Student: The binder, a nanobody, covers a mostly helical surface on a Lactobacillaceae protein containing a ribosomal eL8/eL30/eS12/Gadd45 domain.

The target is: MTPEQQLLNLLGLAQRAGQLVTGEPMVLAAIKAGNIRFLWVANDMGASSKKKLTDKASFYHVPVSTAFNVAELSQATGRQRSALGVSNAGFAKKMQTLLDKMK

The starting binder is: EVQLVESGGGLVQPGGSLRLSCAASGFTFDEYGMSWVRQAPGKGLEWVADIWLDGENTYYVDSVKGRFTISRDNAKKSLYLQMNSLRAEDTAVYYCARIGEYSAGQPEIDHRGQGTLVTVSS

Backbone model:
């Protein structure tokens, strides 16, 4: 199983475990509140929303990845989403490890 | 061939504990997420708990949180379910299951064992 497929499966598990924050307003609020450990932003997300999310994450020192598009994030989690905030440190750490293997 | 063999079921009184075990063979165990699913008499399958391939990330259905613990030993190719504070509604056949992938946030089981019966009754 490739690191990419493992990462998509891990996103599915994180969604099932209730460890993802979805929806741009909710994600922005959760970043400001310090509740997001890692941020997924779809690489085909609209430029204005992408900038808003990545600027907020940068200000609060939240790591960001744009490795997947809307279709991939939506299929993994079962919801049509372009941004996913990971609220659990254990999931976030594992996601970062898998991303490092994709390089 | 993929084989999953459950053990540890039995009759137990409410409030009691059981530990289920699953022996896996025929595949690279540490490359797959695993699940315990159960089927109560006359009911459909219910996903009870999932565990990531390395044993660190888990999911539990709300009705068992705080009472059940899923774990795995990749060196022994074994999956476990520690069930504490058992209730009558936990009565079911429990299946060890291999997760092929997650789709739409749900695990897709590609293999399961024959199951072990847990009966919780006074």
């Amino acid at each position: 199983m490739t690191p990419e497929q493992q990462l998509l499966n891990l996103l599915g598990l994180a969604q099932r475990a209730g460890q993802l924050v979805t929806g741009e307003p909710m994600v922005l609020a959760a970043i400001k509140a310090g509740n997001i450990r890692f941020l997924w932003v779809a690489n085909d997300m609209g430029a204005s929303s992408k900038k808003k999310l990545t600027d907020k994450a940068s200000f609060y020192h939240v790591p960001v990845s744009t490795a997947f598009n809307v279709a991939e994030l939506s299929q993994a989690t079962g919801r049509q989403r372009s941004a996913l905030g990971v609220s659990n440190a254990g999931f976030a750490k594992k996601m970062q490890t898998l991303l490092d293997k994709m390089k | 061939e993929v084989q999953l063999v459950e053990s540890g079921g039995g009759l137990v009184q409410p409030g009691g504990s059981l530990r289920l075990s699953c022996a896996a063979s025929g595949f690279t165990f540490d490359e797959y997420g695993m699940s315990w699913v159960r089927q109560a008499p006359g009911k459909g399958l219910e996903w009870v708990a999932d565990i990531w391939l390395d044993g660190e990330n888990t999911y539990y259905v709300d009705s068992v949180k705080g009472r059940f613990t899923i774990s795995r030993d990749n060196a022994k190719k074994s999956l476990y379910l520690q069930m504490n504070s058992l209730r009558a509604e936990d009565t079911a056949v429990y299946y060890c299951a291999r997760i092929g992938e997650y789709s739409a946030g749900q695990p897709e089981i590609d293999h399961r064992g024959q199951g072990t019966l847990v009966t919780v009754s006074s």

How should I read the mutants?

Tutor: Every structure and outcome here is computed, not measured. Each mutant is compared with the baseline, the best design so far. Numbering is sequential along each chain, with no antibody scheme.

Student: In the binder's CDR3, P107 rests against target R16. Does P107Q reduce affinity?

Tutor: Yes, predicted affinity drops, and no reliable pose emerges. Proline's rigid ring may help shape the loop beside R16.

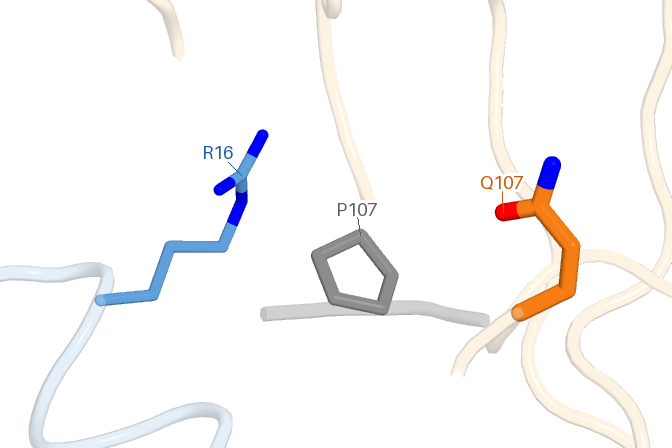
P107Q overlaid on the baseline pose by R16, with the old side chain gray, the new one orange and target residues blue. Only one of the repeated predictions is pictured each time, with dashes for its possible hydrogen bonds; the description keeps to bonds found in a majority of the models.

Student: CDR3's Y102 lies against target N9, G12 and L13, its backbone hydrogen-bonding to N9, while S103 hydrogen-bonds to target Q75. Would Y102H with S103T hurt binding?

Tutor: Yes, it's predicted to hurt. The binder's placement is uncertain, and neither mutation can be blamed separately.

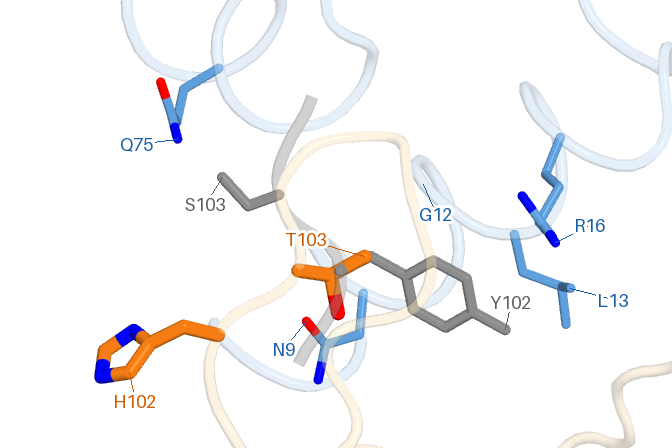
Y102H and S103T overlaid on the baseline pose, with target N9, G12, L13, R16 and Q75.

Student: G100 in CDR3 only grazes target M1 and N9. In the model, does G100V tighten or loosen the complex?

Tutor: It tightens the modelled complex, so G100V joins the baseline. Valine grazes the same residues, so contacts don't explain the gain. Replacing flexible glycine may steady the loop.

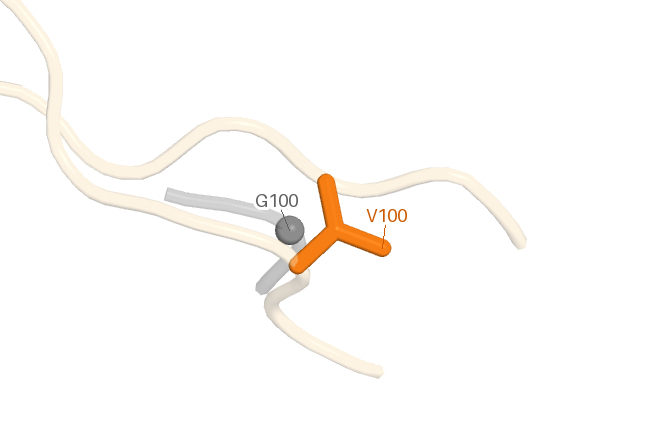
G100V, with no target residue close enough to draw.

Student: In CDR2, D50 forms a salt bridge with target R16, W52 sits against Q6, N9, L10, L13 and K94, and T58 skims L13, A17 and F91. Do D50A, W52N and T58Y together reduce affinity?

Tutor: Yes, predicted affinity falls sharply, with no dependable pose. Losing both a charge partner and a broad aromatic ring is a plausible cause, though the mutations aren't separated.

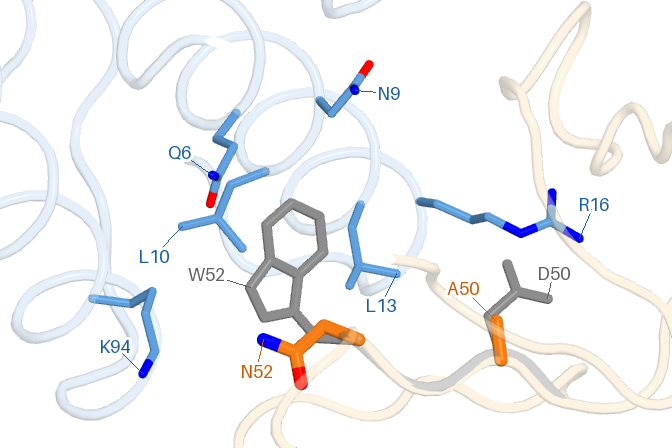
W52N and D50A overlaid on the baseline pose, with target Q6, N9, L10, L13, R16 and K94.

Student: CDR2's D54 forms a salt bridge with target K94, and binder Y102 covers N9, G12 and L13. Would D54G with Y102L hurt binding?

Tutor: Yes, it's predicted to hurt badly. The model can't settle on a placement. The missing charge, the missing ring or both could be responsible.

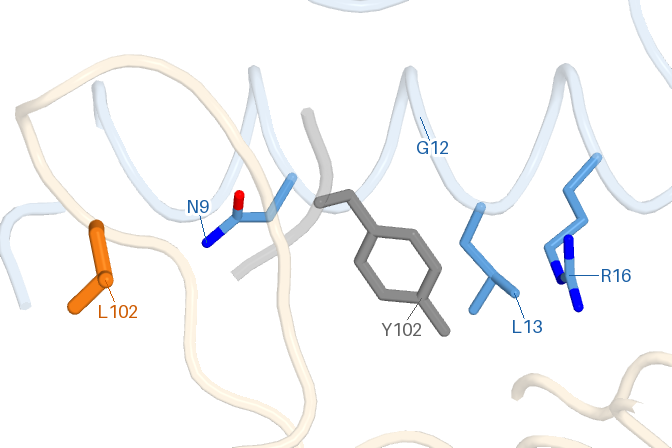
Y102L overlaid on the baseline pose, with target N9, G12, L13 and R16.

Student: CDR2's N57 touches target F91, and CDR3's E101 brushes N9. Do N57L and E101K tighten or loosen the modelled complex?

Tutor: They tighten it in the model, and both enter the baseline. L57 meets target G90, F91 and K94, binder E56 now leans on K94, and K101 only skims Q5 and N9. Leucine plausibly suits the nonpolar ring of F91 and hydrocarbon stem of K94, but the gain belongs to the pair.

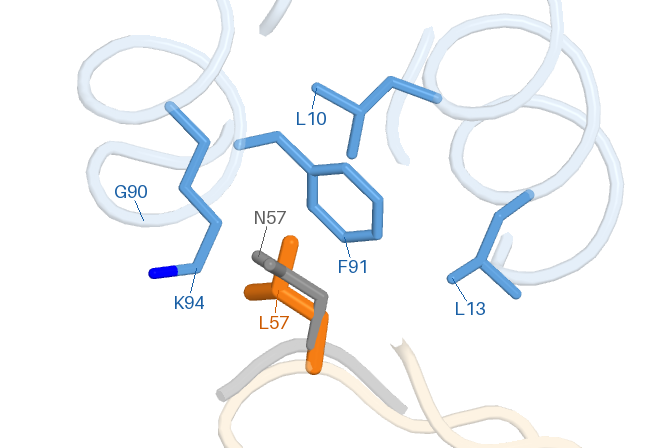
N57L with target L10, L13, G90, F91 and K94.

Student: CDR2's L53 hardly reaches target Q6, while Y102 lies over N9, G12 and L13. Does L53W with Y102H reduce affinity?

Tutor: Yes, the predicted loss is large. W53 hydrogen-bonds to Q6, but binder W52 loses Q6 and H102 misses G12. Binder A104 gives up its backbone bond to target Q75 and meets Q15 and T77. The new contacts apparently can't make up for the disturbance, whichever mutation causes it.

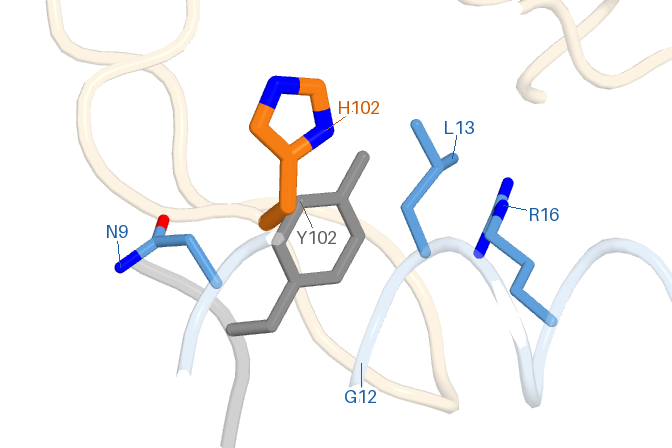
Y102H with target N9, G12, L13 and R16.

Student: CDR3's A104 bonds backbone to backbone with target Q75. Would A104T hurt how the binder sticks?

Tutor: Yes, it's expected to hurt greatly. T104 presses against target Q15 and T77 but loses the Q75 bond, and binder D54 no longer rests against K94. In this baseline, the branched side chain seems to displace the loop.

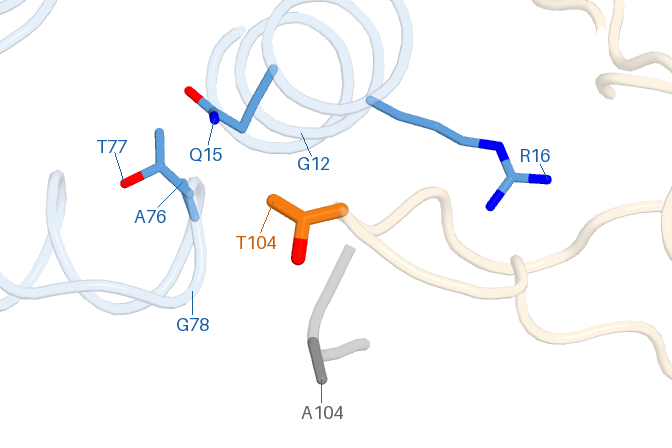
A104T with the old binder laid onto the new pose, near target G12, Q15, R16, A76, T77 and G78.

Student: CDR1's G33 and CDR3's I109 have no lasting target contact, while A104 has that Q75 bond. Do G33Q, A104T and I109F together tighten or loosen the complex?

Tutor: They tighten the modelled complex, and all three join the baseline. Q33 skims target N9 and L13, F109 makes no steady contact, and T104 keeps the Q75 bond. Binder E31 gains a backbone bond to Q6, L53 settles against Q6, and Y32 meets M1, although CDR3 loses hydrogen bonds to N9, A76 and R16. The binder may sit differently, so threonine's effect seems to depend on its surroundings.

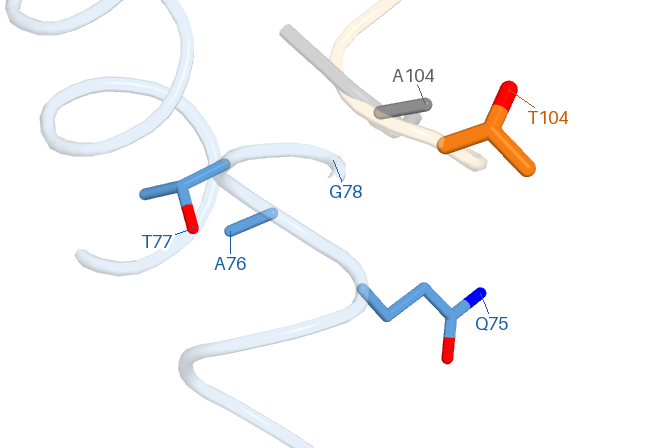
A104T with target Q75, A76, T77 and G78.

Student: CDR1's Y32 now touches target M1, D54 pairs with K94, and Y102 spans N9, G12, L13, R16 and A76. Do Y32F, D54Y and Y102N reduce affinity?

Tutor: Yes, predicted affinity falls steeply, leaving no trustworthy pose. Removing the acid at 54 and the ring at 102 could each contribute.

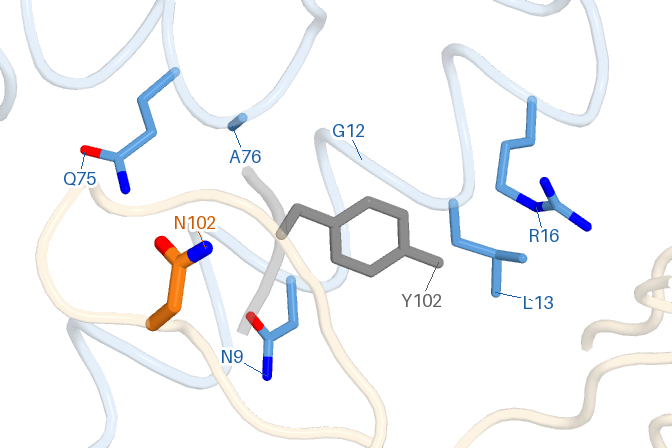
Y102N overlaid on the baseline pose, with target N9, G12, L13, R16, Q75 and A76.

Student: CDR1's E31 hydrogen-bonds to target M1 and Q6, and L57 contacts G90, F91 and K94. Would E31M with L57P hurt binding?

Tutor: Yes, it's predicted to hurt. M31 keeps the backbone bond to Q6 but loses M1, P57 loses G90, and binder E56 trades its K94 salt bridge for a backbone bond. Methionine lacks glutamate's carboxylate and proline may bend CDR2, so either could matter.

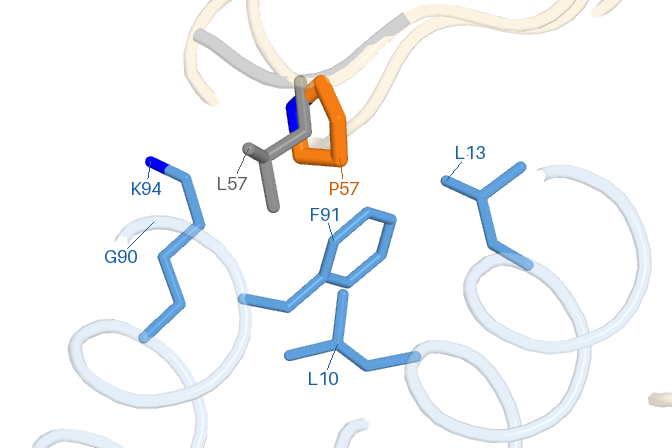
L57P with target L10, L13, G90, F91 and K94.

Student: Given Y102's reach across target N9, G12, L13, R16 and A76, does Y102L alone tighten or loosen the complex?

Tutor: It greatly loosens the modelled complex. Leucine keeps N9, G12 and L13 but misses R16 and A76, and binder T104 and G105 lose their backbone bonds to Q75. Tyrosine's long aromatic side chain probably bridges the two helices and positions the loop, which hydrophobicity alone doesn't achieve.

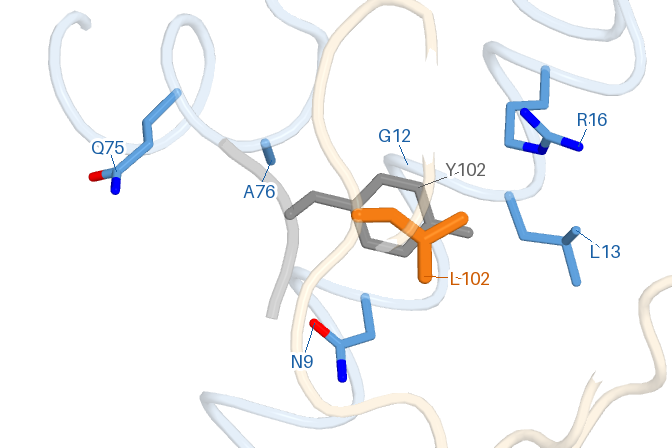
Y102L with target N9, G12, L13, R16, Q75 and A76.

Student: Binder Y32 rests on target M1, D54 pairs with K94, and S103 bonds to Q75. Do Y32H, D54F and S103M reduce affinity?

Tutor: Yes, by a wide predicted margin. H32 only grazes M1, F54 has no stable contact, and M103 touches Q75 without the hydrogen bond. Other contacts with Q6 and K94 go too. Swapping polar partners for greasy ones may be costly, though no mutation is isolated.

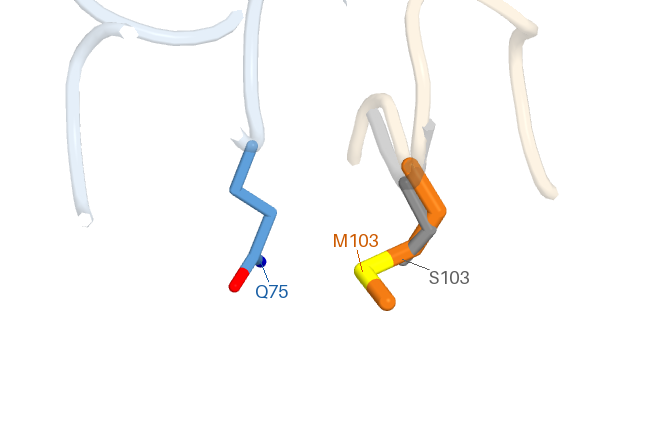
S103M with target Q75.

Student: CDR3's I99 just brushes target M1 and N9. Would I99V hurt binding?

Tutor: No, the prediction shows no real effect, and the baseline keeps I99. Valine brushes the same residues, so the trimmed carbon probably matters little. Binder W47 and Q106 pick up contacts with target R16 without evident benefit.

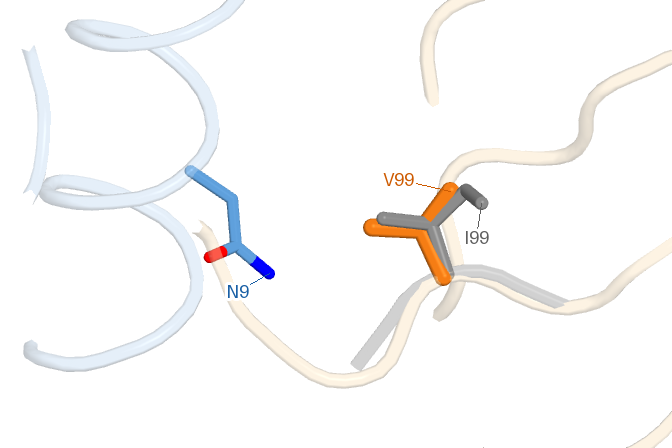
I99V with target N9.

Student: Binder K101 skims target Q5 and N9, and T104 bonds to Q75's backbone. Do the reversions K101E and T104A tighten or loosen the complex?

Tutor: Neither; the modelled complex holds about as well, and the baseline stays. A104 keeps the bond, E101 remains peripheral, and binder Y102 and Q106 gain hydrogen bonds to Q75 and R16 respectively. Neither K101 nor T104 appears essential here.

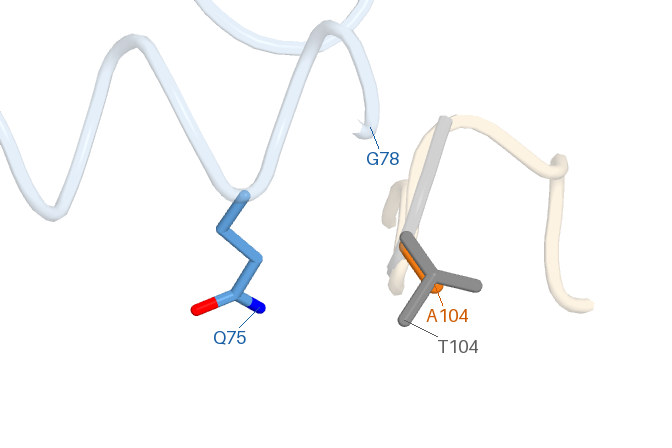
T104A with target Q75 and G78.

Student: In CDR2, E56 forms a salt bridge with target K94 and Y59 lies against R16 and A17, while CDR3's Y102 reaches from N9 to A76. Do E56Q, Y59M and Y102N reduce affinity?

Tutor: Yes, predicted affinity drops heavily, and the pose is unresolved. That fits the sensitivity of position 102, but the lost charge at 56 and ring at 59 may also count.

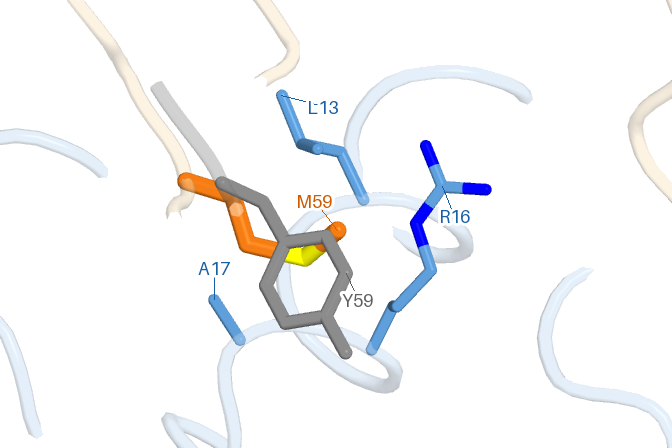
Y59M overlaid on the baseline pose, with target L13, R16 and A17.

Student: Binder K101 lightly touches target Q5 and N9, and G105 bonds backbone to backbone with Q75. Would K101E with G105A hurt binding?

Tutor: No, little effect is expected, so neither is kept. E101 grazes Q5, N9 and Q75, A105 rests on target T77 instead of bonding to Q75, and binder V100 meets M1. The new contacts may offset the lost bond.

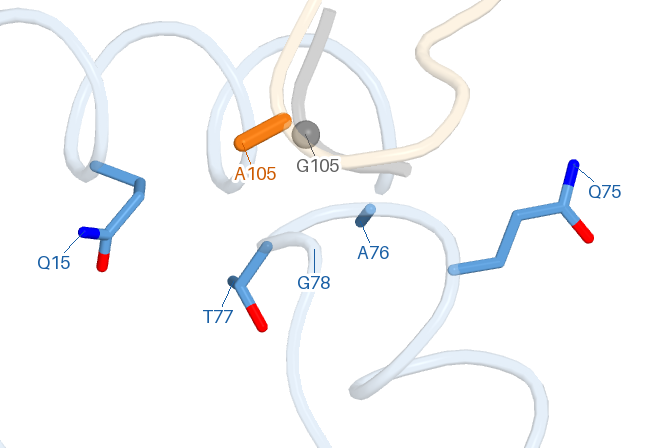
G105A with target Q15, Q75, A76, T77 and G78.

Student: Which design comes out best overall?

Tutor: The one carrying G33Q, N57L, G100V, E101K, A104T and I109F. It is predicted to bind far better than the start, with a confidently modelled interface.

Its sequence is: EVQLVESGGGLVQPGGSLRLSCAASGFTFDEYQMSWVRQAPGKGLEWVADIWLDGELTYYVDSVKGRFTISRDNAKKSLYLQMNSLRAEDTAVYYCARIVKYSTGQPEFDHRGQGTLVTVSS

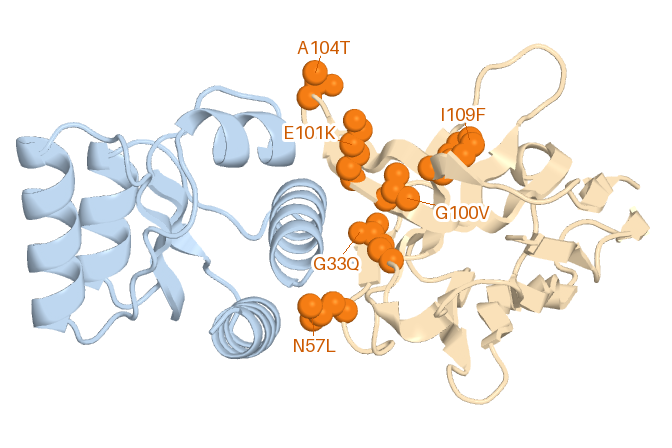
The whole final complex, with the target pale blue, the binder pale orange and side chains that differ from the start as orange spheres.

Student: What does this target want from a binder?

Tutor: The predictions favor aromatic cover over the target helix bearing N9, L13 and R16, supplied by binder W52, Y59 and Y102. The evidence is clearest for tyrosine at 102. They also favor acids facing the target's positive charges, D50 at R16 and D54 and E56 at K94, plus a nonpolar L57 beside F91, although those positions change only in combinations.

In CDR3, they favor valine over glycine at 100, proline at 107, and a loop that hydrogen-bonds to target Q75 through a small polar S103 and the backbone of 104. Positions 99, 101 and 105 tolerate the changes tried, while threonine at 104 depends on context. The things to avoid are shrinking the central aromatics, removing the acids that face R16 and K94, and adding bulk that pulls the CDR3 backbone away from Q75.